A phenylalanine sits among the strands that form the binding site on this target, a RusA-like Holliday junction resolvase from Maritalea, shown here as a sequence that may be one domain of the protein. The binder is an 88-residue minibinder. Nothing here is measured: all structures and binding effects are computational predictions.

Target sequence: MIHLTCKHMPPSVNDCFANNRKTGGRHRTKRYATWANAAGYDLKAQKRNAFIAGAFTIAIVLDRKSMRSNSDIDNRVKPILDLLQTLDFIKDDKFCERLTVEKGTVEGGGFEIFLDEITVKEAA

Starting binder: EEVYRYRGFELRIREDGDYVEITVTFRSNDSVFIRFARFLHKRKRRYGFSLKLALEGDSYVFTIRVSRRYAEGFLRELREFIEENARQ

The two are predicted to dock like this:
């Protein structure tokens, strides 16, 4: 089980990724890059030898005091997954088998992650 | 092997040489997952257990191996957690 803490709440997904009108693709914004640099420093210090190449489960606790009261919790998920993939905690976010997100209390603010490789089996 | 059933949880305990293997099972859509993940994280250093996680059908299956030396203390805290979080 990989436990991560980061005091830097990501911007909303709409502030992190923008459409390129000429190519039709999406690109990372300056707001994403600024956040990812600070958050990346925090997460890299905790990386050790962690890397999940296969199926994984992730639980995210978003610090309630670090969010506006009307913010949607799902808007913070994609930037976090993107950074975890960029930092090689996970190979690809498409291998997520379960995602749990809640508002809670995170000491120091920002967010807390429980990340683990999972074996998927059919019921006997 | 000992098997204990609580509302929403199954606990299996098996001795394996110098270790005790503990299997905790609960449904994957249960809101208790974060609380259990945090429970384990806070105790990892004290008890030095190893952990494997599987998703079997609609259930999380946590397989925990702890040294026989530490098993009694760990199981006491684990039972308290399960009793506090069981759906009774």
């Amino acid at each position: 089980m990989i436990h991560l803490t980061c005091k830097h709440m990501p911007p909303s997904v709409n502030d992190c990724f923008a459409n390129n009108r000429k190519t039709g693709g999406r690109h990372r914004t300056k707001r994403y890059a600024t956040w990812a640099n600070a958050a990346g420093y925090d997460l890299k210090a905790q990386k050790r030898n962690a890397f999940i190449a296969g199926a994984f489960t992730i639980a995210i606790v978003l610090d309630r005091k670090s969010m506006r009261s009307n913010s949607d919790i799902d808007n913070r998920v994609k930037p976090i997954l993107d950074l975890l993939q960029t930092l090689d905690f996970i190979k690809d976010d498409k291998f997520c088998e379960r995602l749990t997100v809640e508002k809670g209390t995170v000491e120091g603010g920002g967010f807390e992650i429980f990340l683990d490789e999972i074996t998927v089996k059919e019921a006997a | 092997e000992e098997v204990y059933r609580y509302r929403g949880f199954e606990l299996r305990i098996r001795e394996d040489g110098d270790y005790v293997e503990i299997t905790v099972t609960f449904r994957s859509n249960d809101s208790v997952f974060i609380r259990f993940a945090r429970f384990l994280h806070k105790r990892k250093r004290r008890y030095g257990f190893s952990l494997k996680l599987a998703l079997e059908g609609d259930s999380y299956v946590f397989t925990i191996r702890v040294s026989r030396r530490y098993a009694e203390g760990f199981l006491r805290e684990l039972r308290e957690f399960i009793e506090e979080n069981a759906r009774q």

The binder's first helix lies against the target's strands around that phenylalanine, F114, while its fourth strand forms backbone hydrogen bonds with target T119 and K121. Each variant changes the binder and is compared with the parent sequence, the best design up to that point.

## Variant 1: L53Y

With L53Y, predicted binding weakens sharply. Binder L53, on the fourth strand, packs against target D116 and I118, and its backbone bonds to T119. The tyrosine variant has no reliable pose, so crowding by the ring is only a possible explanation.

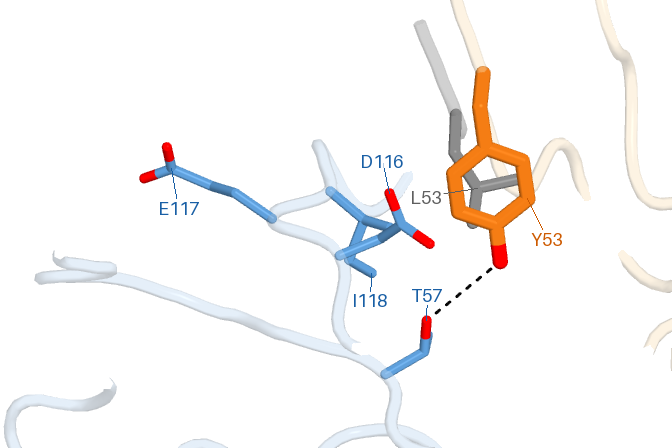
L53Y near target D116 and I118, with the old side chain in gray, the new one in orange and target residues in blue. In every panel, a dashed line is a polar contact in that particular model; some don't hold up in repeat predictions, and the text doesn't count them.

## Variant 2: L53R

The L53R binder is predicted to fall far short of the parent sequence. Arginine might seem a good partner for target D116, but no dependable complex emerges. A long, charged side chain probably substitutes poorly for leucine against I118.

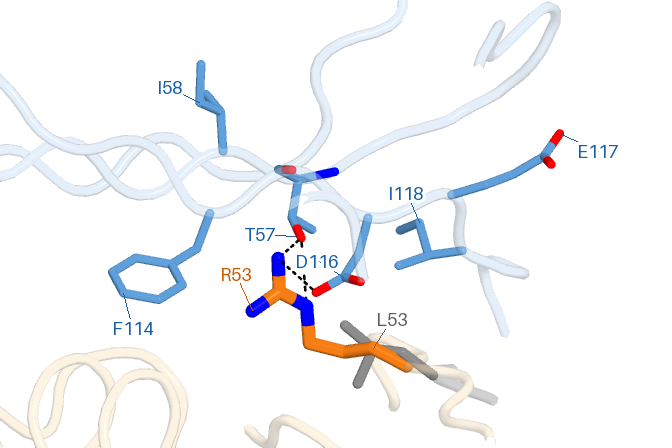
L53R with target F114, D116, E117 and I118.

## Variant 3: H41Q

If H41Q is introduced, binding is expected to stay about the same. On the first helix, binder H41 packs against target H3 and hydrogen-bonds to it. Glutamine loses the bond, keeps the packing and also reaches F114, which may compensate. The replacement is not kept.

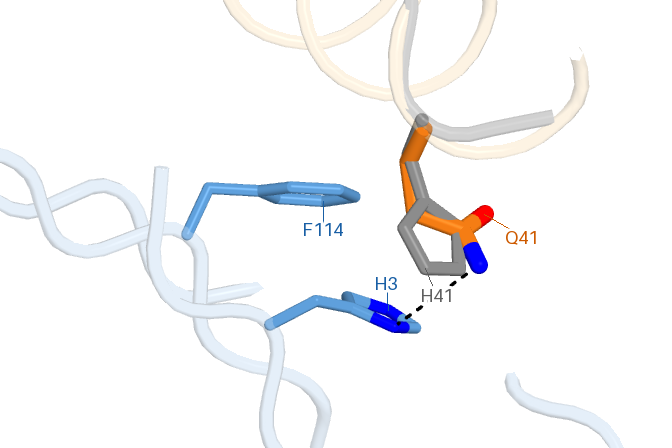
H41Q with target H3 and F114.

## Variant 4: I34W and H41Q

With I34W and H41Q together, modelled binding drops steeply. Binder I34, also on the first helix, nestles against target A59, V61, T100 and E102, while H41 meets H3. The variant cannot be placed with confidence. Since H41Q alone is neutral, tryptophan is the likely cause, perhaps because it is too bulky for the space.

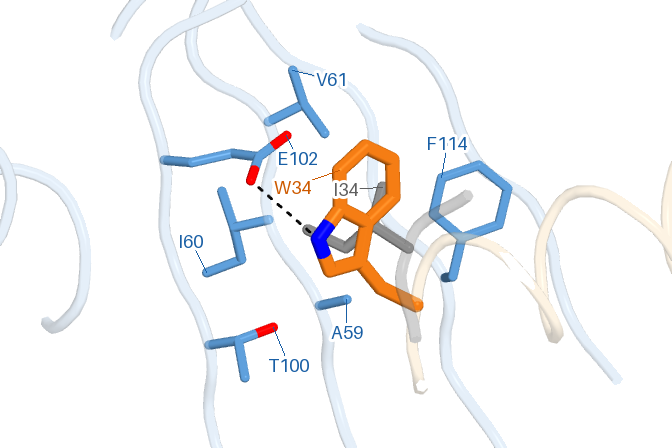
I34W with target A59, V61, T100 and E102.

## Variant 5: L53K

L53K is predicted to perform far below the parent sequence. Nothing can be said of the lysine's contacts, because the pose is uncertain. As with arginine, a positive charge near target D116 apparently cannot make up for leucine's nonpolar fit against I118.

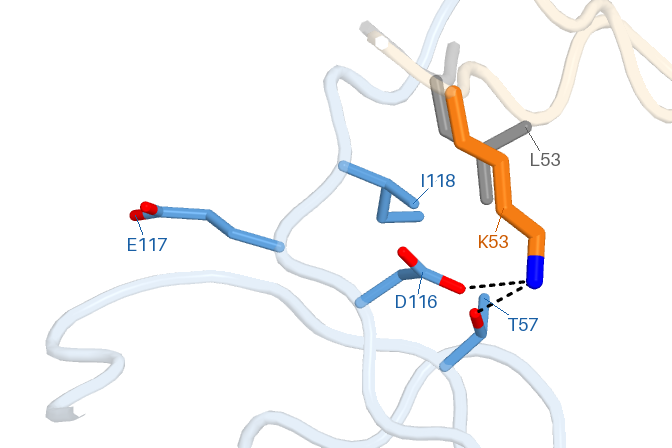
L53K with target D116, E117 and I118.

## Variant 6: R38H

If R38H is introduced, binding is expected to weaken greatly. Binder R38 extends from the first helix to form a salt bridge with target E112 and pack against F114. The histidine variant yields no trustworthy pose. Shorter and mostly uncharged, histidine probably cannot sustain that bridge.

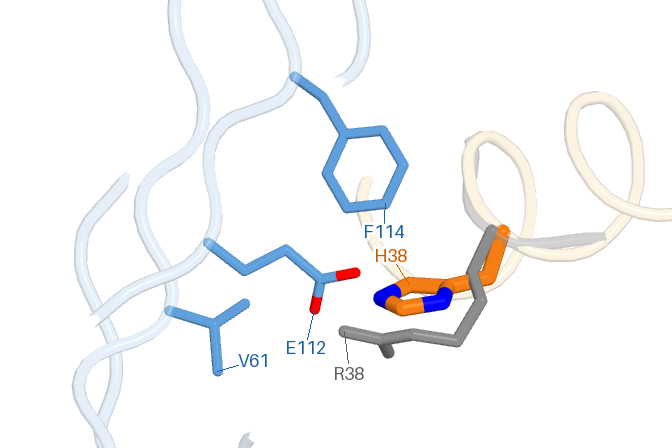
R38H with target V61, E112 and F114.

## Variant 7: A37L

With A37L, predicted binding improves. Binder A37, on the first helix, touches target M1 and F114, whereas leucine packs against F114 alone. Binder F33 also loses its packing with target A59, and binder Y60 its hydrogen bond to target T57. The contacts alone do not explain the gain, though leucine may cover the aromatic ring more fully. A37L joins the parent sequence.

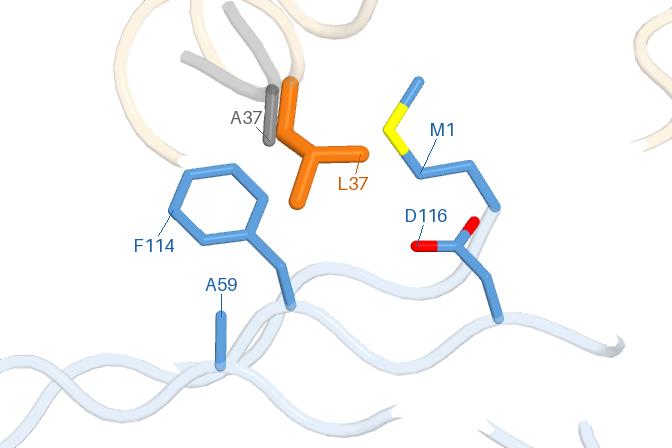
A37L with target M1, A59, F114 and D116.

## Variant 8: H41Q

Assessed alongside L37, H41Q is predicted to perform like the parent sequence. Glutamine again gives up the hydrogen bond to target H3, this time packing against M1, H3 and F114. Packing seems able to stand in for the bond, and H41 stays.

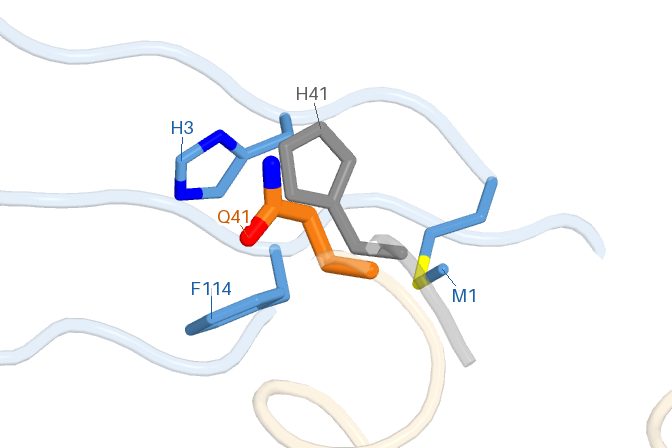
H41Q with target M1, H3 and F114.

## Variant 9: A54M

If A54M is introduced, computed binding barely changes. Binder A54, on the fourth strand, rests against target T119, and methionine extends that contact to K121. Brushing a flexible lysine probably adds little, and alanine is retained.

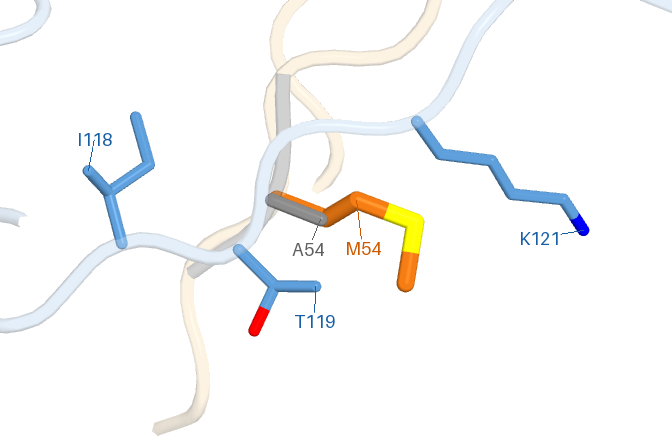
A54M with target I118, T119 and K121.

## Variant 10: L55R

With L55R, predicted binding weakens. Binder L55, on the same strand, packs against target R98 and I118. Arginine keeps the I118 contact and the backbone bonds to T119 and K121, but trades R98 for a salt bridge with E97. Elsewhere, binder F33 picks up target R98, I34 loses target V61, and G57 loses its backbone bond to target K121. The new bridge seems not to repay these shifts, so leucine stays.

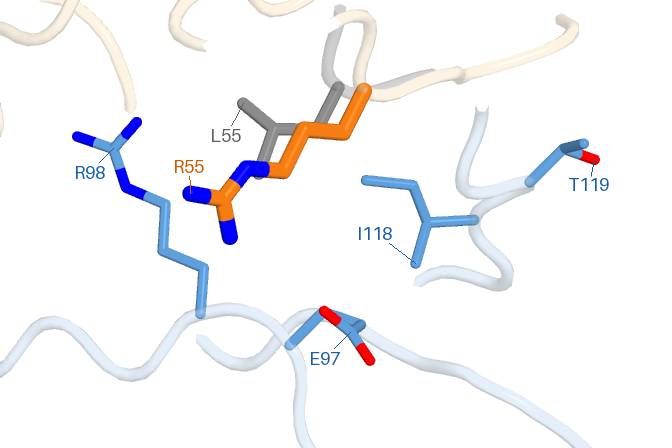
L55R with target E97, R98, I118 and T119.

## Variant 11: E56Y

The E56Y binder is predicted to match the parent sequence. Binder E56, on the fourth strand, packs against target K121 and forms a salt bridge with it, and tyrosine keeps only the packing. Binder S28 gains a hydrogen bond to target R98 as L55 loses contact with that residue. The bridge appears dispensable, but the replacement is not adopted.

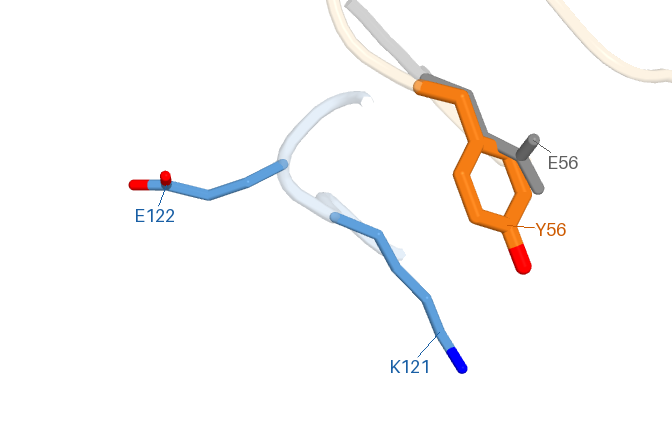
E56Y with target K121 and E122.

## Variant 12: F33Y

If F33Y is introduced, binding is expected to improve. In the parent sequence, binder F33 on the first helix only grazes target T57, A59 and T100. Tyrosine hydrogen-bonds to T57 and packs against T100, so its hydroxyl plausibly anchors the ring among these threonines. Binder L37, L53 and Y60 gain packing with target M1, D116 and T57 respectively, while L51 slips away from M1. F33Y is carried forward.

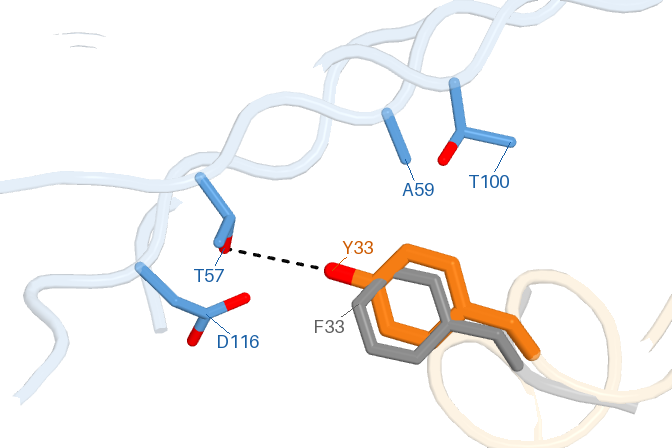
F33Y with target T57, A59, T100 and D116.

## Variant 13: Y60P

With Y60P, modelled binding holds steady. Binder Y60, on the fifth strand, packs against target T57, R98 and I118, and proline retains only R98. Binder L55 gains target T57 and E97, and L51 regains M1, while H41 loses M1 and L53 loses its backbone bond to T119. These shifts may cancel out. Tyrosine remains.

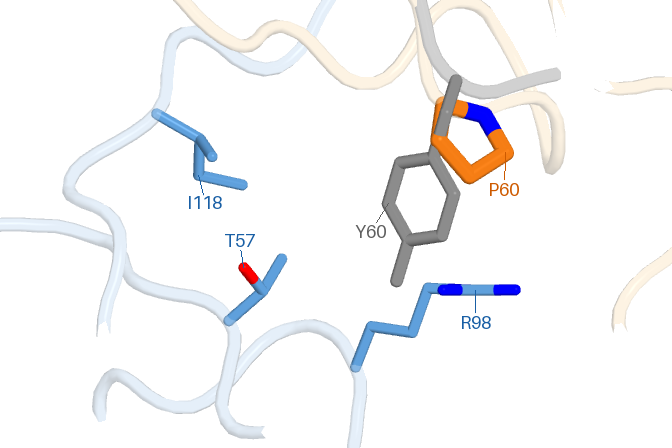
Y60P with target T57, R98 and I118.

## Variant 14: E56A

E56A is predicted to perform on a par with the parent sequence. Alanine loses the salt bridge and scarcely reaches target K121, and binder L55 and Y60 both lose contact with target I118. This side chain again seems to contribute little, and the parent sequence is unchanged.

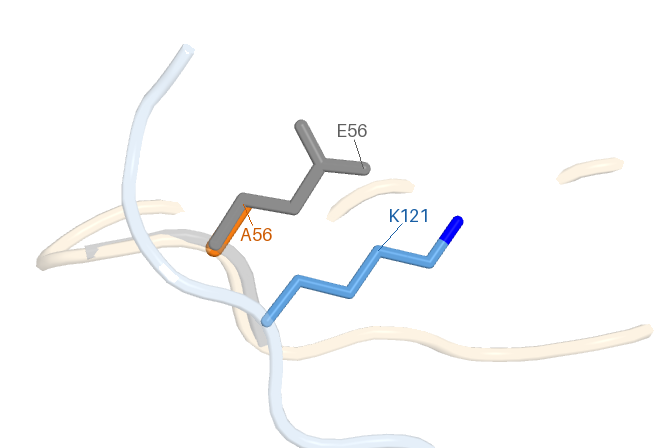
E56A with target K121.

## Variant 15: R38H

If R38H is introduced now that Y33 and L37 are present, binding is expected to fall sharply. Histidine still packs against target F114 but loses arginine's salt bridge to E112 and its hydrogen bond to the T105 backbone. Binder Y33 and I34 both lose target T100, and I34 loses V61 too. New contacts from Y33 to target R98 and from H41 to target I2 and D116 do not compensate. Arginine's reach and charge probably hold the helix in place, and it stays.

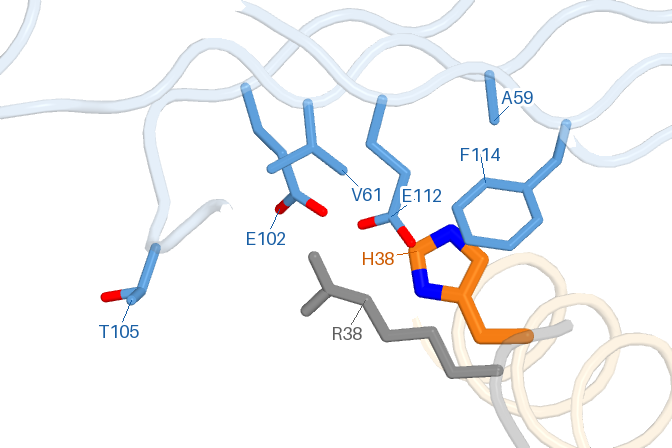
R38H with target V61, T105, E112 and F114.

## Variant 16: L51M and E56I

With L51M and E56I together, predicted binding improves. On the fourth strand, binder L51 only skims target M1 and D116, whereas methionine packs against M1. Isoleucine at 56 gives up the K121 salt bridge and lies loosely by target K121, E122 and A123. Flexible methionine may reach M1 more easily, but neither replacement is tested alone, so the credit cannot be assigned. Both enter the parent sequence.

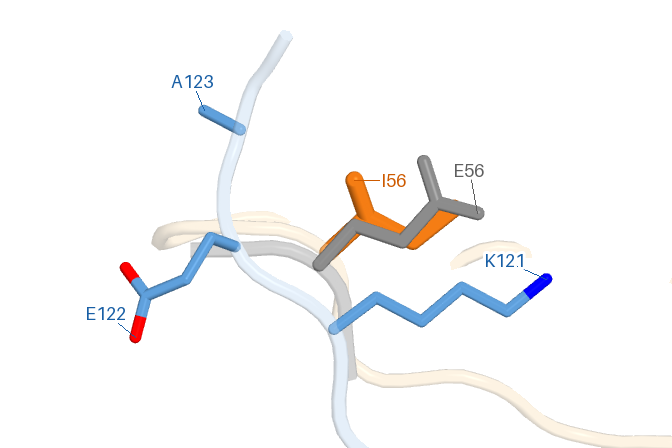
E56I with target K121, E122 and A123.

## Variant 17: L53A

The L53A binder is predicted to underperform the parent sequence. Alanine keeps the backbone bond to target T119 but loses the packing against D116 and I118, and binder R38 loses its bond to the target T105 backbone. The penalty is smaller than for tyrosine, arginine or lysine, suggesting that a gap here costs less than a bulky or charged side chain. Leucine is retained.

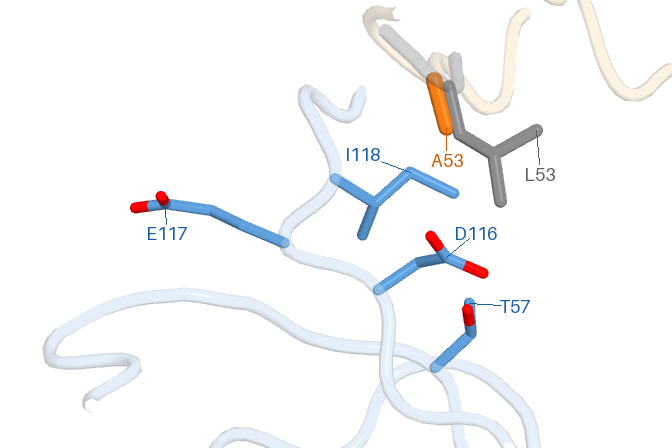
L53A with target D116, E117 and I118.

## The resulting design

The best design overall is variant 16, which carries F33Y, A37L, L51M and E56I. It has a confidently modelled interface and is predicted to bind far better than the starting binder.

Final binder: EEVYRYRGFELRIREDGDYVEITVTFRSNDSVYIRFLRFLHKRKRRYGFSMKLALIGDSYVFTIRVSRRYAEGFLRELREFIEENARQ

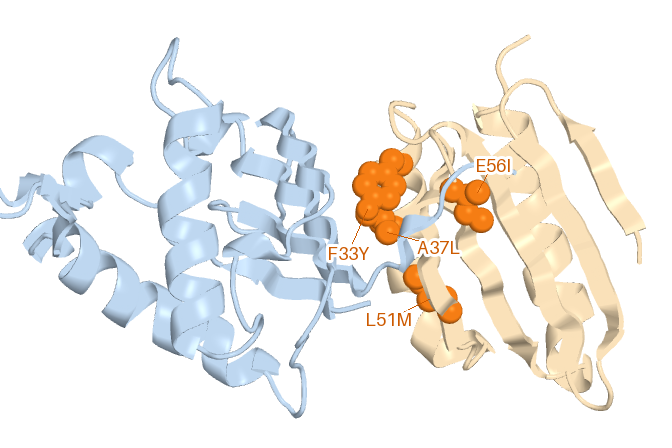
The whole final complex, with the target in pale blue, the binder in pale orange and side chains that differ from the start as orange spheres.

## What the target wants

On the binder's first helix, the predictions favor tyrosine at 33 to hydrogen-bond with target T57, isoleucine at 34 against A59, V61, T100 and E102, leucine at 37 over F114, and arginine at 38 to reach E112 and the T105 backbone.

On the fourth strand, they favor backbone pairing with target T119 and K121, supported by leucines at 53 and 55 against I118. Methionine at 51 meets target M1, though its benefit is seen only together with E56I. Binder positions 41, 54, 56 and 60 tolerate the replacements tried, and the salt bridge to K121 appears optional.

The predictions argue against histidine at 38, arginine at 55 and, most likely, tryptophan at 34. At 53 they disfavor every alternative tried, whether larger, positively charged or smaller, so a medium-sized nonpolar side chain looks the safest choice.